Designing a minibinder against a polymerase nucleotidyl transferase domain

An aromatic tyrosine stands out on a helix of the target, a polymerase nucleotidyl transferase domain-containing protein. The site around it takes in a pair of phenylalanines, short strands and loops rich in aspartate. All structures and binding effects described here are computed, and none has been measured.

Target sequence: MDQSKVEKAVREYREGLEKLFGDQLVGVTLYGSFARGEGREDSDIDVLCVLRGPFDYGEAVRRSSELTASLSLAYDVVLSRVFVSEADLKTRNLPFFMNVRREGVPA

Starting binder, a helical minibinder of 73 residues: SKRERLKEREIERFERLERELRKRGEFTLEDLKILFSYPFLTAEEKMKYLEKFRGSISPEDFRKIEEFIKSLQ

The two are predicted to dock like this:
Amino acid sequence: MDQSKVEKAVREYREGLEKLFGDQLVGVTLYGSFARGEGREDSDIDVLCVLRGPFDYGEAVRRSSELTASLSLAYDVVLSRVFVSEADLKTRNLPFFMNVRREGVPA
Amino acid sequence: SKRERLKEREIERFERLERELRKRGEFTLEDLKILFSYPFLTAEEKMKYLEKFRGSISPEDFRKIEEFIKSLQ
């Protein structure tokens, strides 16, 4: 999957999330191998989805599950998304396996 | 099929993330919710992987992740 297809997939994902979450969506950030320019054909697209205010993680996953699966199938790629609150992002309270601070690219 | 191929890639990603969590030595309930939130594994498959954590997390946290996995169906 080349970089232009990655950018298109992430843009479509962000637009879909905007429809699902409205003003609650602060933004979508690409990270991981494609953000570093090291992506391969079999690489995941890693995205961080930032939500305003507190939220239930399971509800966010359920609400977005159809969008995530349909785009993953359409682009033949694993869309690996993580939801985080804006507050947790600001306080650096991020899951340990994300390197968004160094490599994140706003979508 | 595409769905089967994507499921295999999701399993590979799951296994990488599990190894990273175990190397850290400490991980949160939130980390586990993220690990078990991906869409192409079934609840049954996720429960099989969750068993690998039984000795590594409290029984209460194990139960909370069981409930989380079931809620995604």
């Amino acid at each position: 999957m080349d970089q232009s297809k990655v950018e298109k997939a992430v843009r479509e994902y962000r637009e879909g999330l905007e429809k699902l979450f409205g003003d609650q969506l602060v933004g979508v950030t690409l990270y991981g191998s494609f953000a570093r320019g090291e992506g391969r054909e079999d690489s995941d697209i890693d995205v961080l989805c930032v939500l305003r205010g507190p939220f239930d993680y399971g509800e966010a996953v359920r609400r977005s599950s159809e969008l995530t699966a349909s785009l993953s199938l359409a682009y033949d790629v694993v869309l690996s998304r993580v939801f985080v609150s804006e507050a947790d992002l600001k306080t650096r309270n991020l899951p340990f396996f994300m390197n968004v601070r160094r490599e994140g690219v706003p979508a | 099929s595409k769905r089967e191929r994507l499921k295999e890639r999701e399993i590979e990603r799951f296994e990488r993330l599990e190894r990273e969590l175990r190397k850290r030595g400490e991980f949160t309930l939130e980390d586990l919710k993220i690990l078990f939130s991906y869409p192409f594994l079934t609840a049954e498959e996720k429960m099989k992987y969750l068993e690998k954590f039984r000795g590594s997390i409290s029984p209460e946290d194990f139960r909370k992740i069981e409930e989380f996995i079931k809620s995604l169906q």

Each trial is compared with the parent sequence, the best design up to that point. Substitutions always refer to the binder.

Trial 1 makes L6A in the first helix, and computed binding goes down sharply. The leucine lies against target S72, L73, D76 and V77, whereas the variant has no reliable bound arrangement. Alanine is probably too short to fill that space.

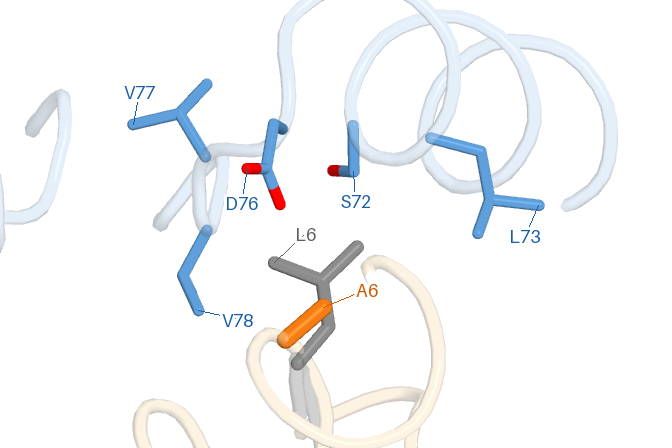
L6A overlaid on the parent's pose near target S72, L73, D76 and V77, with the old side chain gray, the new one orange and target residues blue. Here and below, any dashes link polar atoms that lie close in one sampled model; the text counts only contacts that most of the models share.

Trial 2 combines R9E, D31M and P39N. Predicted affinity decreases greatly, and the model cannot place the binder with confidence. In the parent, R9 rests on target D42 and V78 and hydrogen bonds to the backbone of D76, while binder D31 and P39 only graze the target. A negative charge among aspartates is the likely problem, though it is not tested alone.

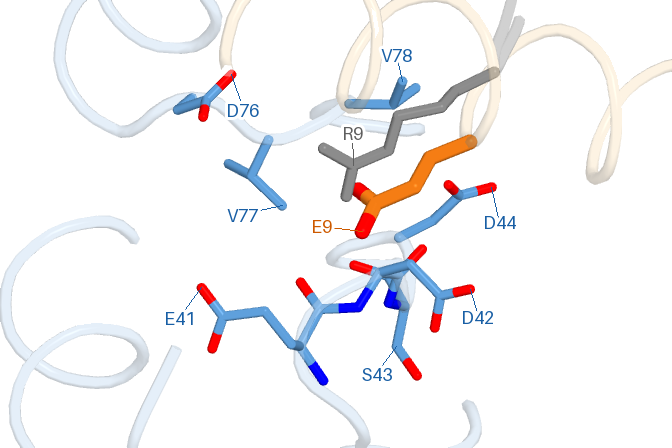
R9E overlaid on the parent's pose near target D42, D44, D76 and V78.

With E8R, Y38F and I65M in trial 3, computed binding goes up. Positions 8 and 65 have no lasting target contact before or after. Removing the hydroxyl at loop position 38 costs a hydrogen bond to target S80, and binder S37 loses one to target R81. Meanwhile, binder R9 gains a salt bridge to target D44 and a hydrogen bond to the S43 backbone, and binder P39 settles against target A69. The binder may be sitting slightly differently, but no single substitution can be credited. All three enter the parent sequence.

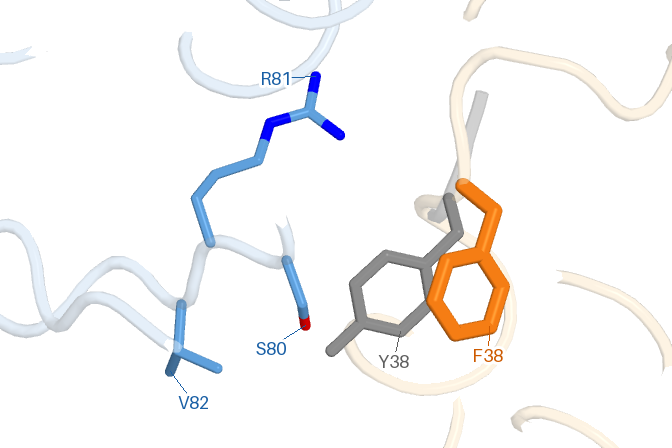
Y38F beside target S80, R81 and V82.

Trial 4 tests R9N, and predicted affinity decreases steeply. Arginine bonds to the backbone of target D42 and S43 and pairs with D44; asparagine only brushes V78. This acidic loop appears to call for a long, positively charged side chain.

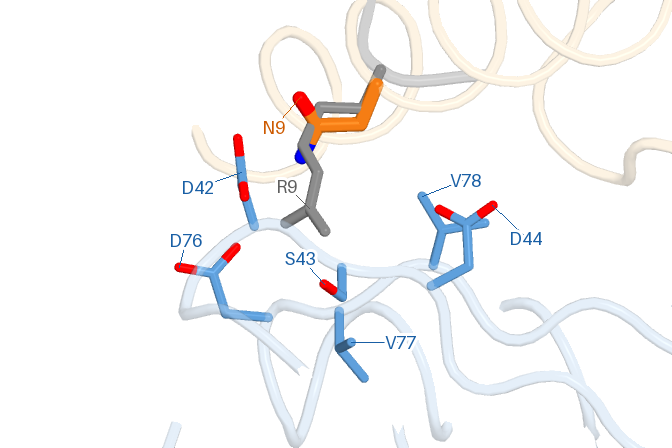
R9N near target D42, S43, D44 and V78.

Trial 5 pairs L17M with K52R, and predicted affinity increases. In this parent, L17 has no persistent contact, while methionine lightly touches target F96. Position 52, in the third helix, makes no stable contact with either side chain. Flexible methionine can suit an aromatic surface, but so faint a touch hardly explains the gain. Both substitutions are carried forward.

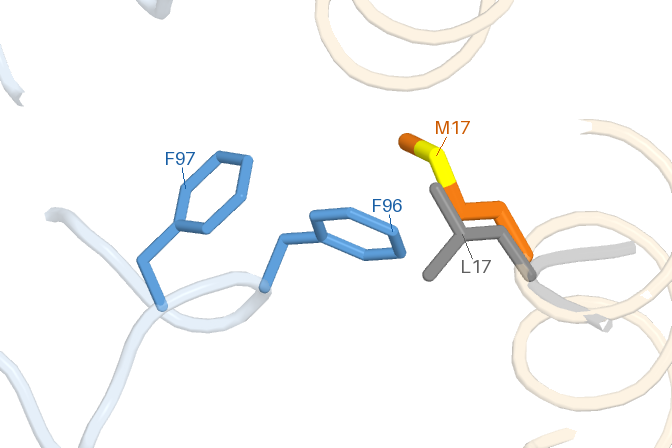
L17M beside target F96 and F97.

S37L, in the second helix, is trial 6, and computed binding goes down a long way. Leucine keeps the serine's contact with target V61 and its backbone hydrogen bond to R81, and also reaches Y57. However, binder K33 and I34 lose their hold on that tyrosine. The larger side chain may crowd out its neighbours, despite new contacts elsewhere with target D44 and F97.

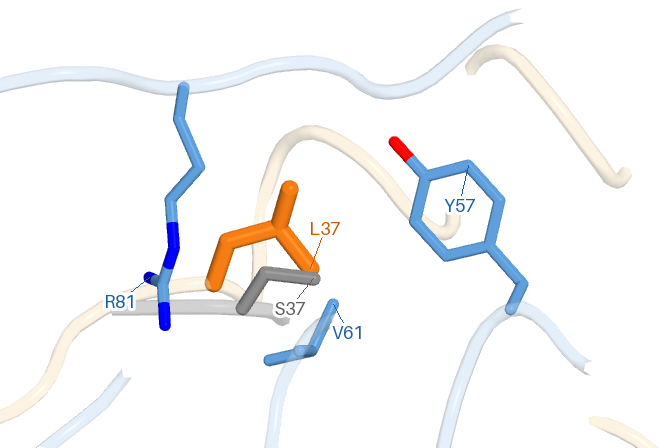
S37L among target Y57, V61 and R81.

Trial 7 brings together L6E, R13Q and S37V. The result is a large decrease in predicted affinity, with no dependable model of the complex. A charge replaces the leucine on target L73 and V77, neutral glutamine replaces an arginine paired with target D44 and D46, and a branched side chain replaces the serine beside target V61. Any of these could contribute.

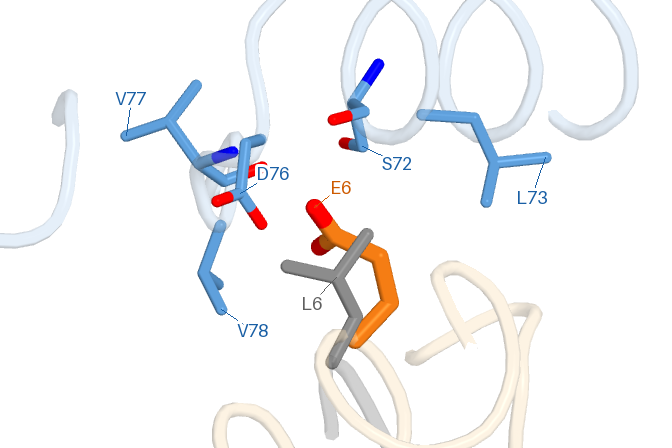
L6E overlaid on the parent's pose near target S72, L73 and V77.

In trial 8, S71K leaves computed binding about the same. Serine in the fourth helix makes a backbone hydrogen bond to target R62, which lysine scarcely touches. Elsewhere, target R101 gains a salt bridge with binder E20 but also comes near the like charge of binder R13. These shifts may offset one another, and the parent sequence stays.

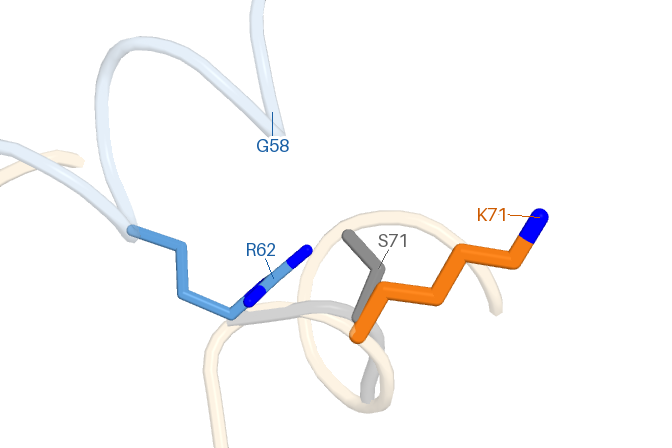
S71K near target G58 and R62.

Predicted affinity is essentially unchanged by R3K in trial 9. Both side chains merely skim target L73, so exchanging one positive residue for another probably matters little here. The substitution is not kept.

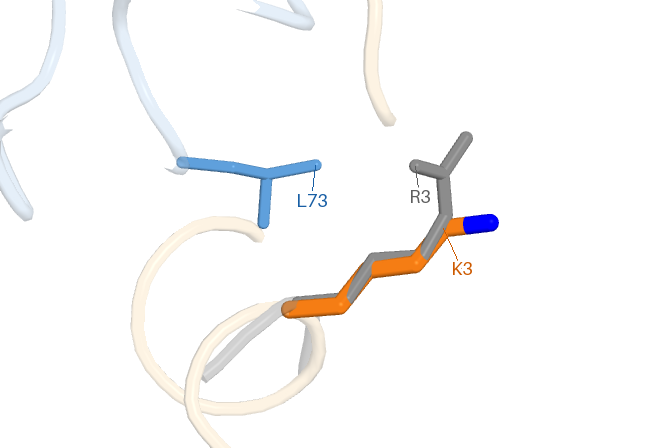
R3K beside target L73.

Trial 10 introduces L41I, and computed binding goes up. Neither side chain at this loop position holds a contact with the target, but binder R13 now lies against target D44, and binder S71 gains a hydrogen bond to target R62. The effect seems indirect, perhaps through the way isoleucine shapes the loop. L41I joins the parent sequence.

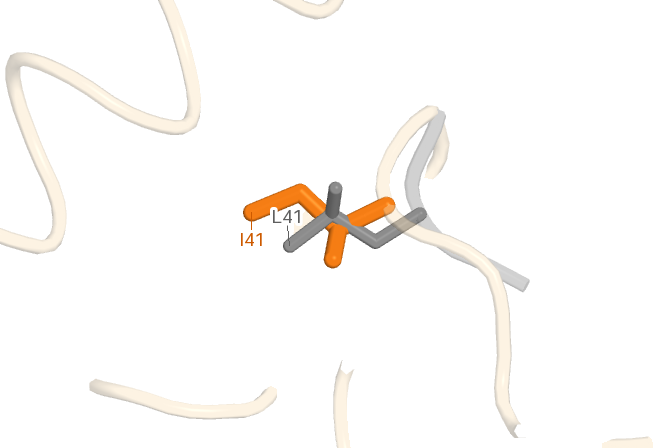
L41I, with no target residue near enough to be drawn.

Trial 11 makes K2A, F40Y and S71T, and predicted affinity decreases markedly. Alanine gives up the lysine's packing on target L73 and the hydrogen bond to its backbone. Tyrosine at loop position 40 keeps target A69 and S72 but also loses L73. Threonine preserves the hydrogen bonds to target R62. Uncovering the hydrophobic L73 is a plausible cause, and new bonds from binder R9 and R13 evidently do not compensate.

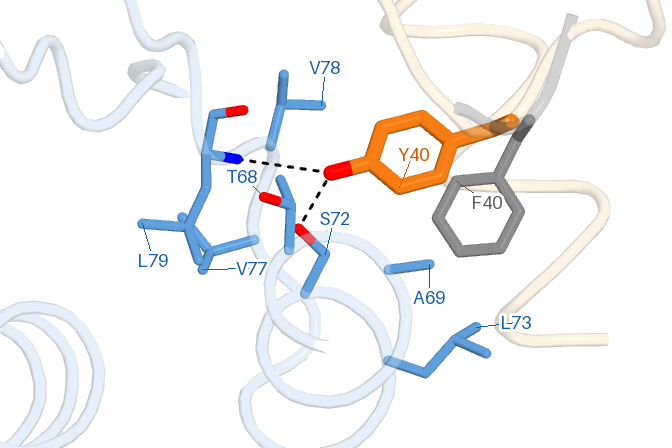
F40Y near target A69, S72 and L73.

Under L6E alone, in trial 12, computed binding goes down heavily. The leucine's contacts with target S72, L73, D76 and V77 give way to an uncertain placement of the whole binder. Glutamate would put a negative charge on a largely nonpolar patch beside an aspartate. Taken with L6A, this suggests that the position needs both bulk and hydrophobicity.

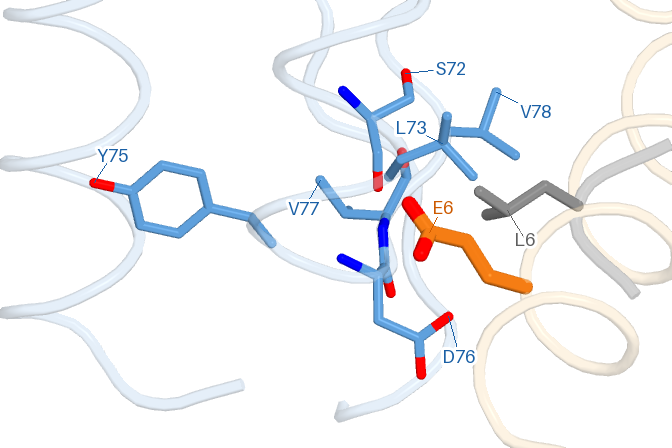
L6E overlaid on the parent's pose near target S72, L73, D76 and V77.

Trial 13 combines R13L, R16K and F40Y. Predicted affinity decreases sharply, and no trustworthy complex emerges. In the parent, R13 pairs with target D44 and D46, R16 pairs with D44, and F40 covers target A69, S72 and L73. Lysine conserves its charge, so the lost charge at 13 and the added hydroxyl at 40 are the likelier suspects.

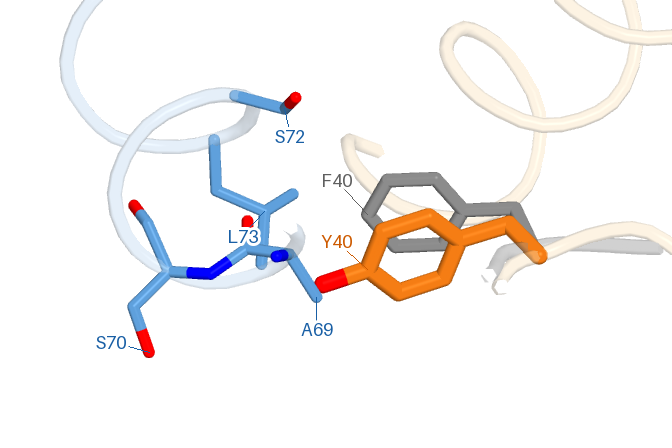
F40Y overlaid on the parent's pose near target A69, S72 and L73.

R9E and M17F make up trial 14, where computed binding goes down by a wide margin. The parent's R9 bonds to the backbone of target D42 and D76, and its M17 rests on target F97; the variant's position is unresolved. Charge repulsion at 9 would fit the earlier results, although the rigid ring at 17 may also interfere.

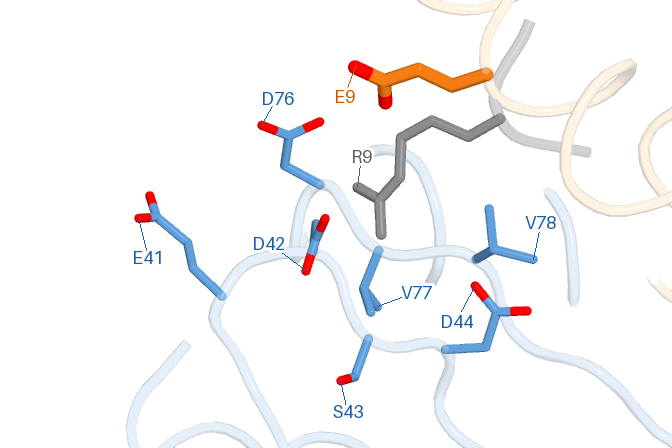
R9E overlaid on the parent's pose near target D42, D44 and D76.

For R13L, K33R and I34Y in trial 15, predicted affinity decreases. Leucine still touches target D44 but cannot form the salt bridges to D44 and D46. Arginine at 33 stays on target Y57. Tyrosine at 34, in the second helix, keeps target V82 and F97, but trades Y57 and P95 for contact with R81 and a hydrogen bond to S80. Lost charge pairing, altered packing or both could be responsible.

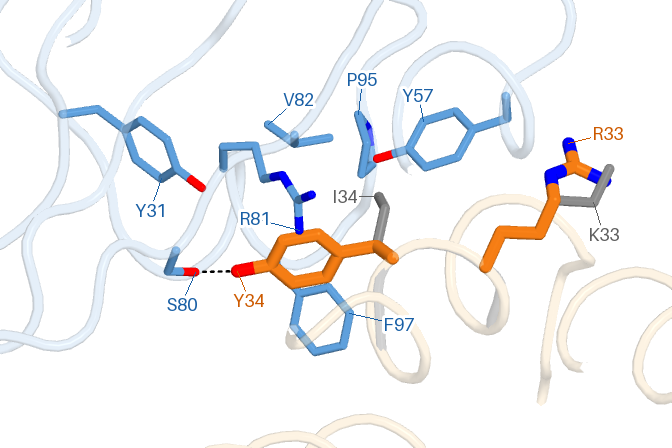
I34Y and K33R near target Y57, S80, V82, P95 and F97.

Trial 16 applies R13K, M17L and M65I, with no appreciable change in computed binding. Lysine maintains the salt bridges to target D44 and D46, leucine contacts target F97 as methionine does, and position 65 still has no regular contact. Binder P39 slips off target A69. Positive charge at 13 seems to matter more than which residue supplies it, and neither methionine looks essential. The parent sequence is retained.

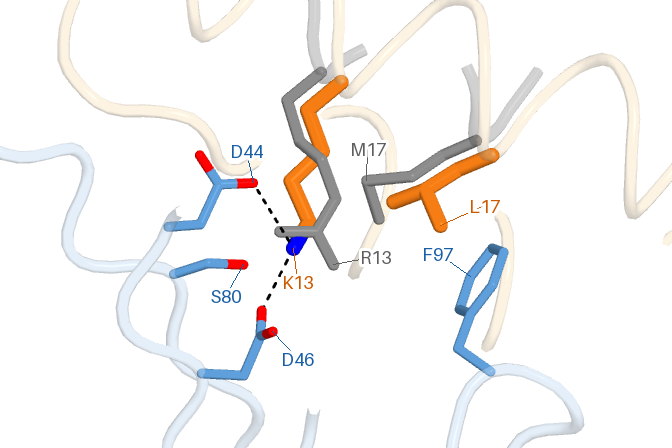
R13K and M17L near target D44, D46, S80 and F97.

Trial 17 makes R24S, I34R and F38T, and computed binding goes down substantially. Serine no longer reaches target F96, and threonine leaves target S80. Arginine at 34 keeps only target V82, losing Y57, P95 and F97, and binder S71 loses a hydrogen bond to target R62. A new salt bridge from binder E30 to target R92 and a hydrogen bond from binder R13 to target S80 apparently cannot replace so much packing.

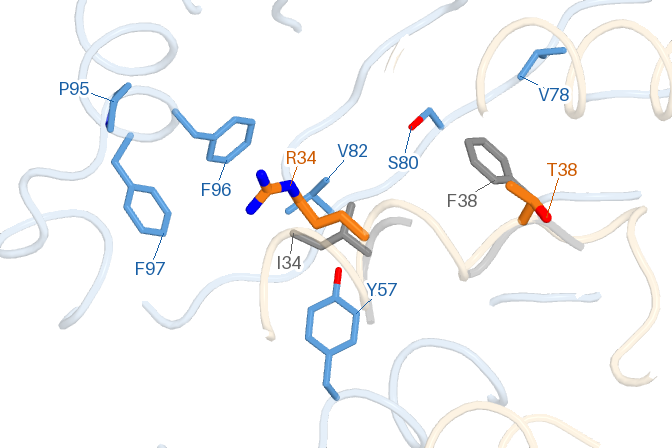
I34R and F38T near target Y57, S80, V82, P95 and F97.

The best design overall is the one from trial 10, carrying E8R, L17M, Y38F, L41I, K52R and I65M. Its predicted affinity is far higher than that of the starting binder, and its interface is modelled with confidence.

Final sequence: SKRERLKRREIERFERMERELRKRGEFTLEDLKILFSFPFITAEEKMKYLERFRGSISPEDFRKMEEFIKSLQ

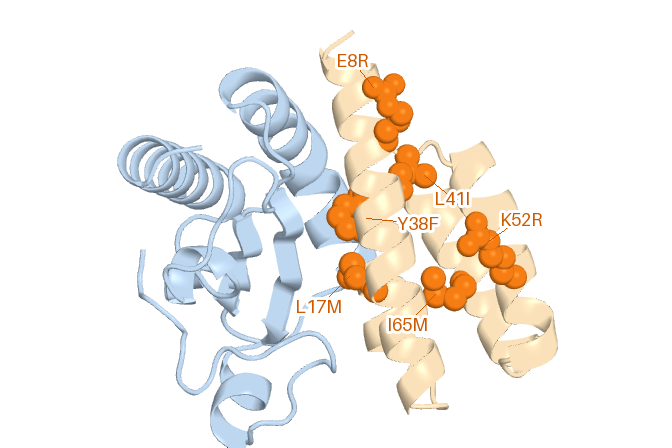
The whole final complex, with the target pale blue, the binder pale orange and the side chains that differ from the start as orange spheres.

The predictions favor a binder that meets the target's aspartates with positive charge and covers the neighbouring surfaces with well-fitted hydrophobic side chains. The clearest preferences are leucine at binder position 6, against target L73 and V77, and arginine at 9, reaching the loop around target D42. Position 37 favors the small serine over leucine beside target V61 and Y57.

Combined substitutions give less direct support for arginine or lysine at 13, facing target D44 and D46, and for isoleucine at 34, among target Y57, V82, P95 and F97. The same holds for K2 and F40 on target L73, and for methionine or leucine at 17 near target F97. Away from the contact surface, isoleucine is favored over leucine at 41.

The changes to avoid, on these predictions, are shrinking position 6 or making it acidic, removing positive charge at 9 or 13, crowding position 37, and giving up packing on the target's L73 and aromatic residues in exchange for scattered polar contacts.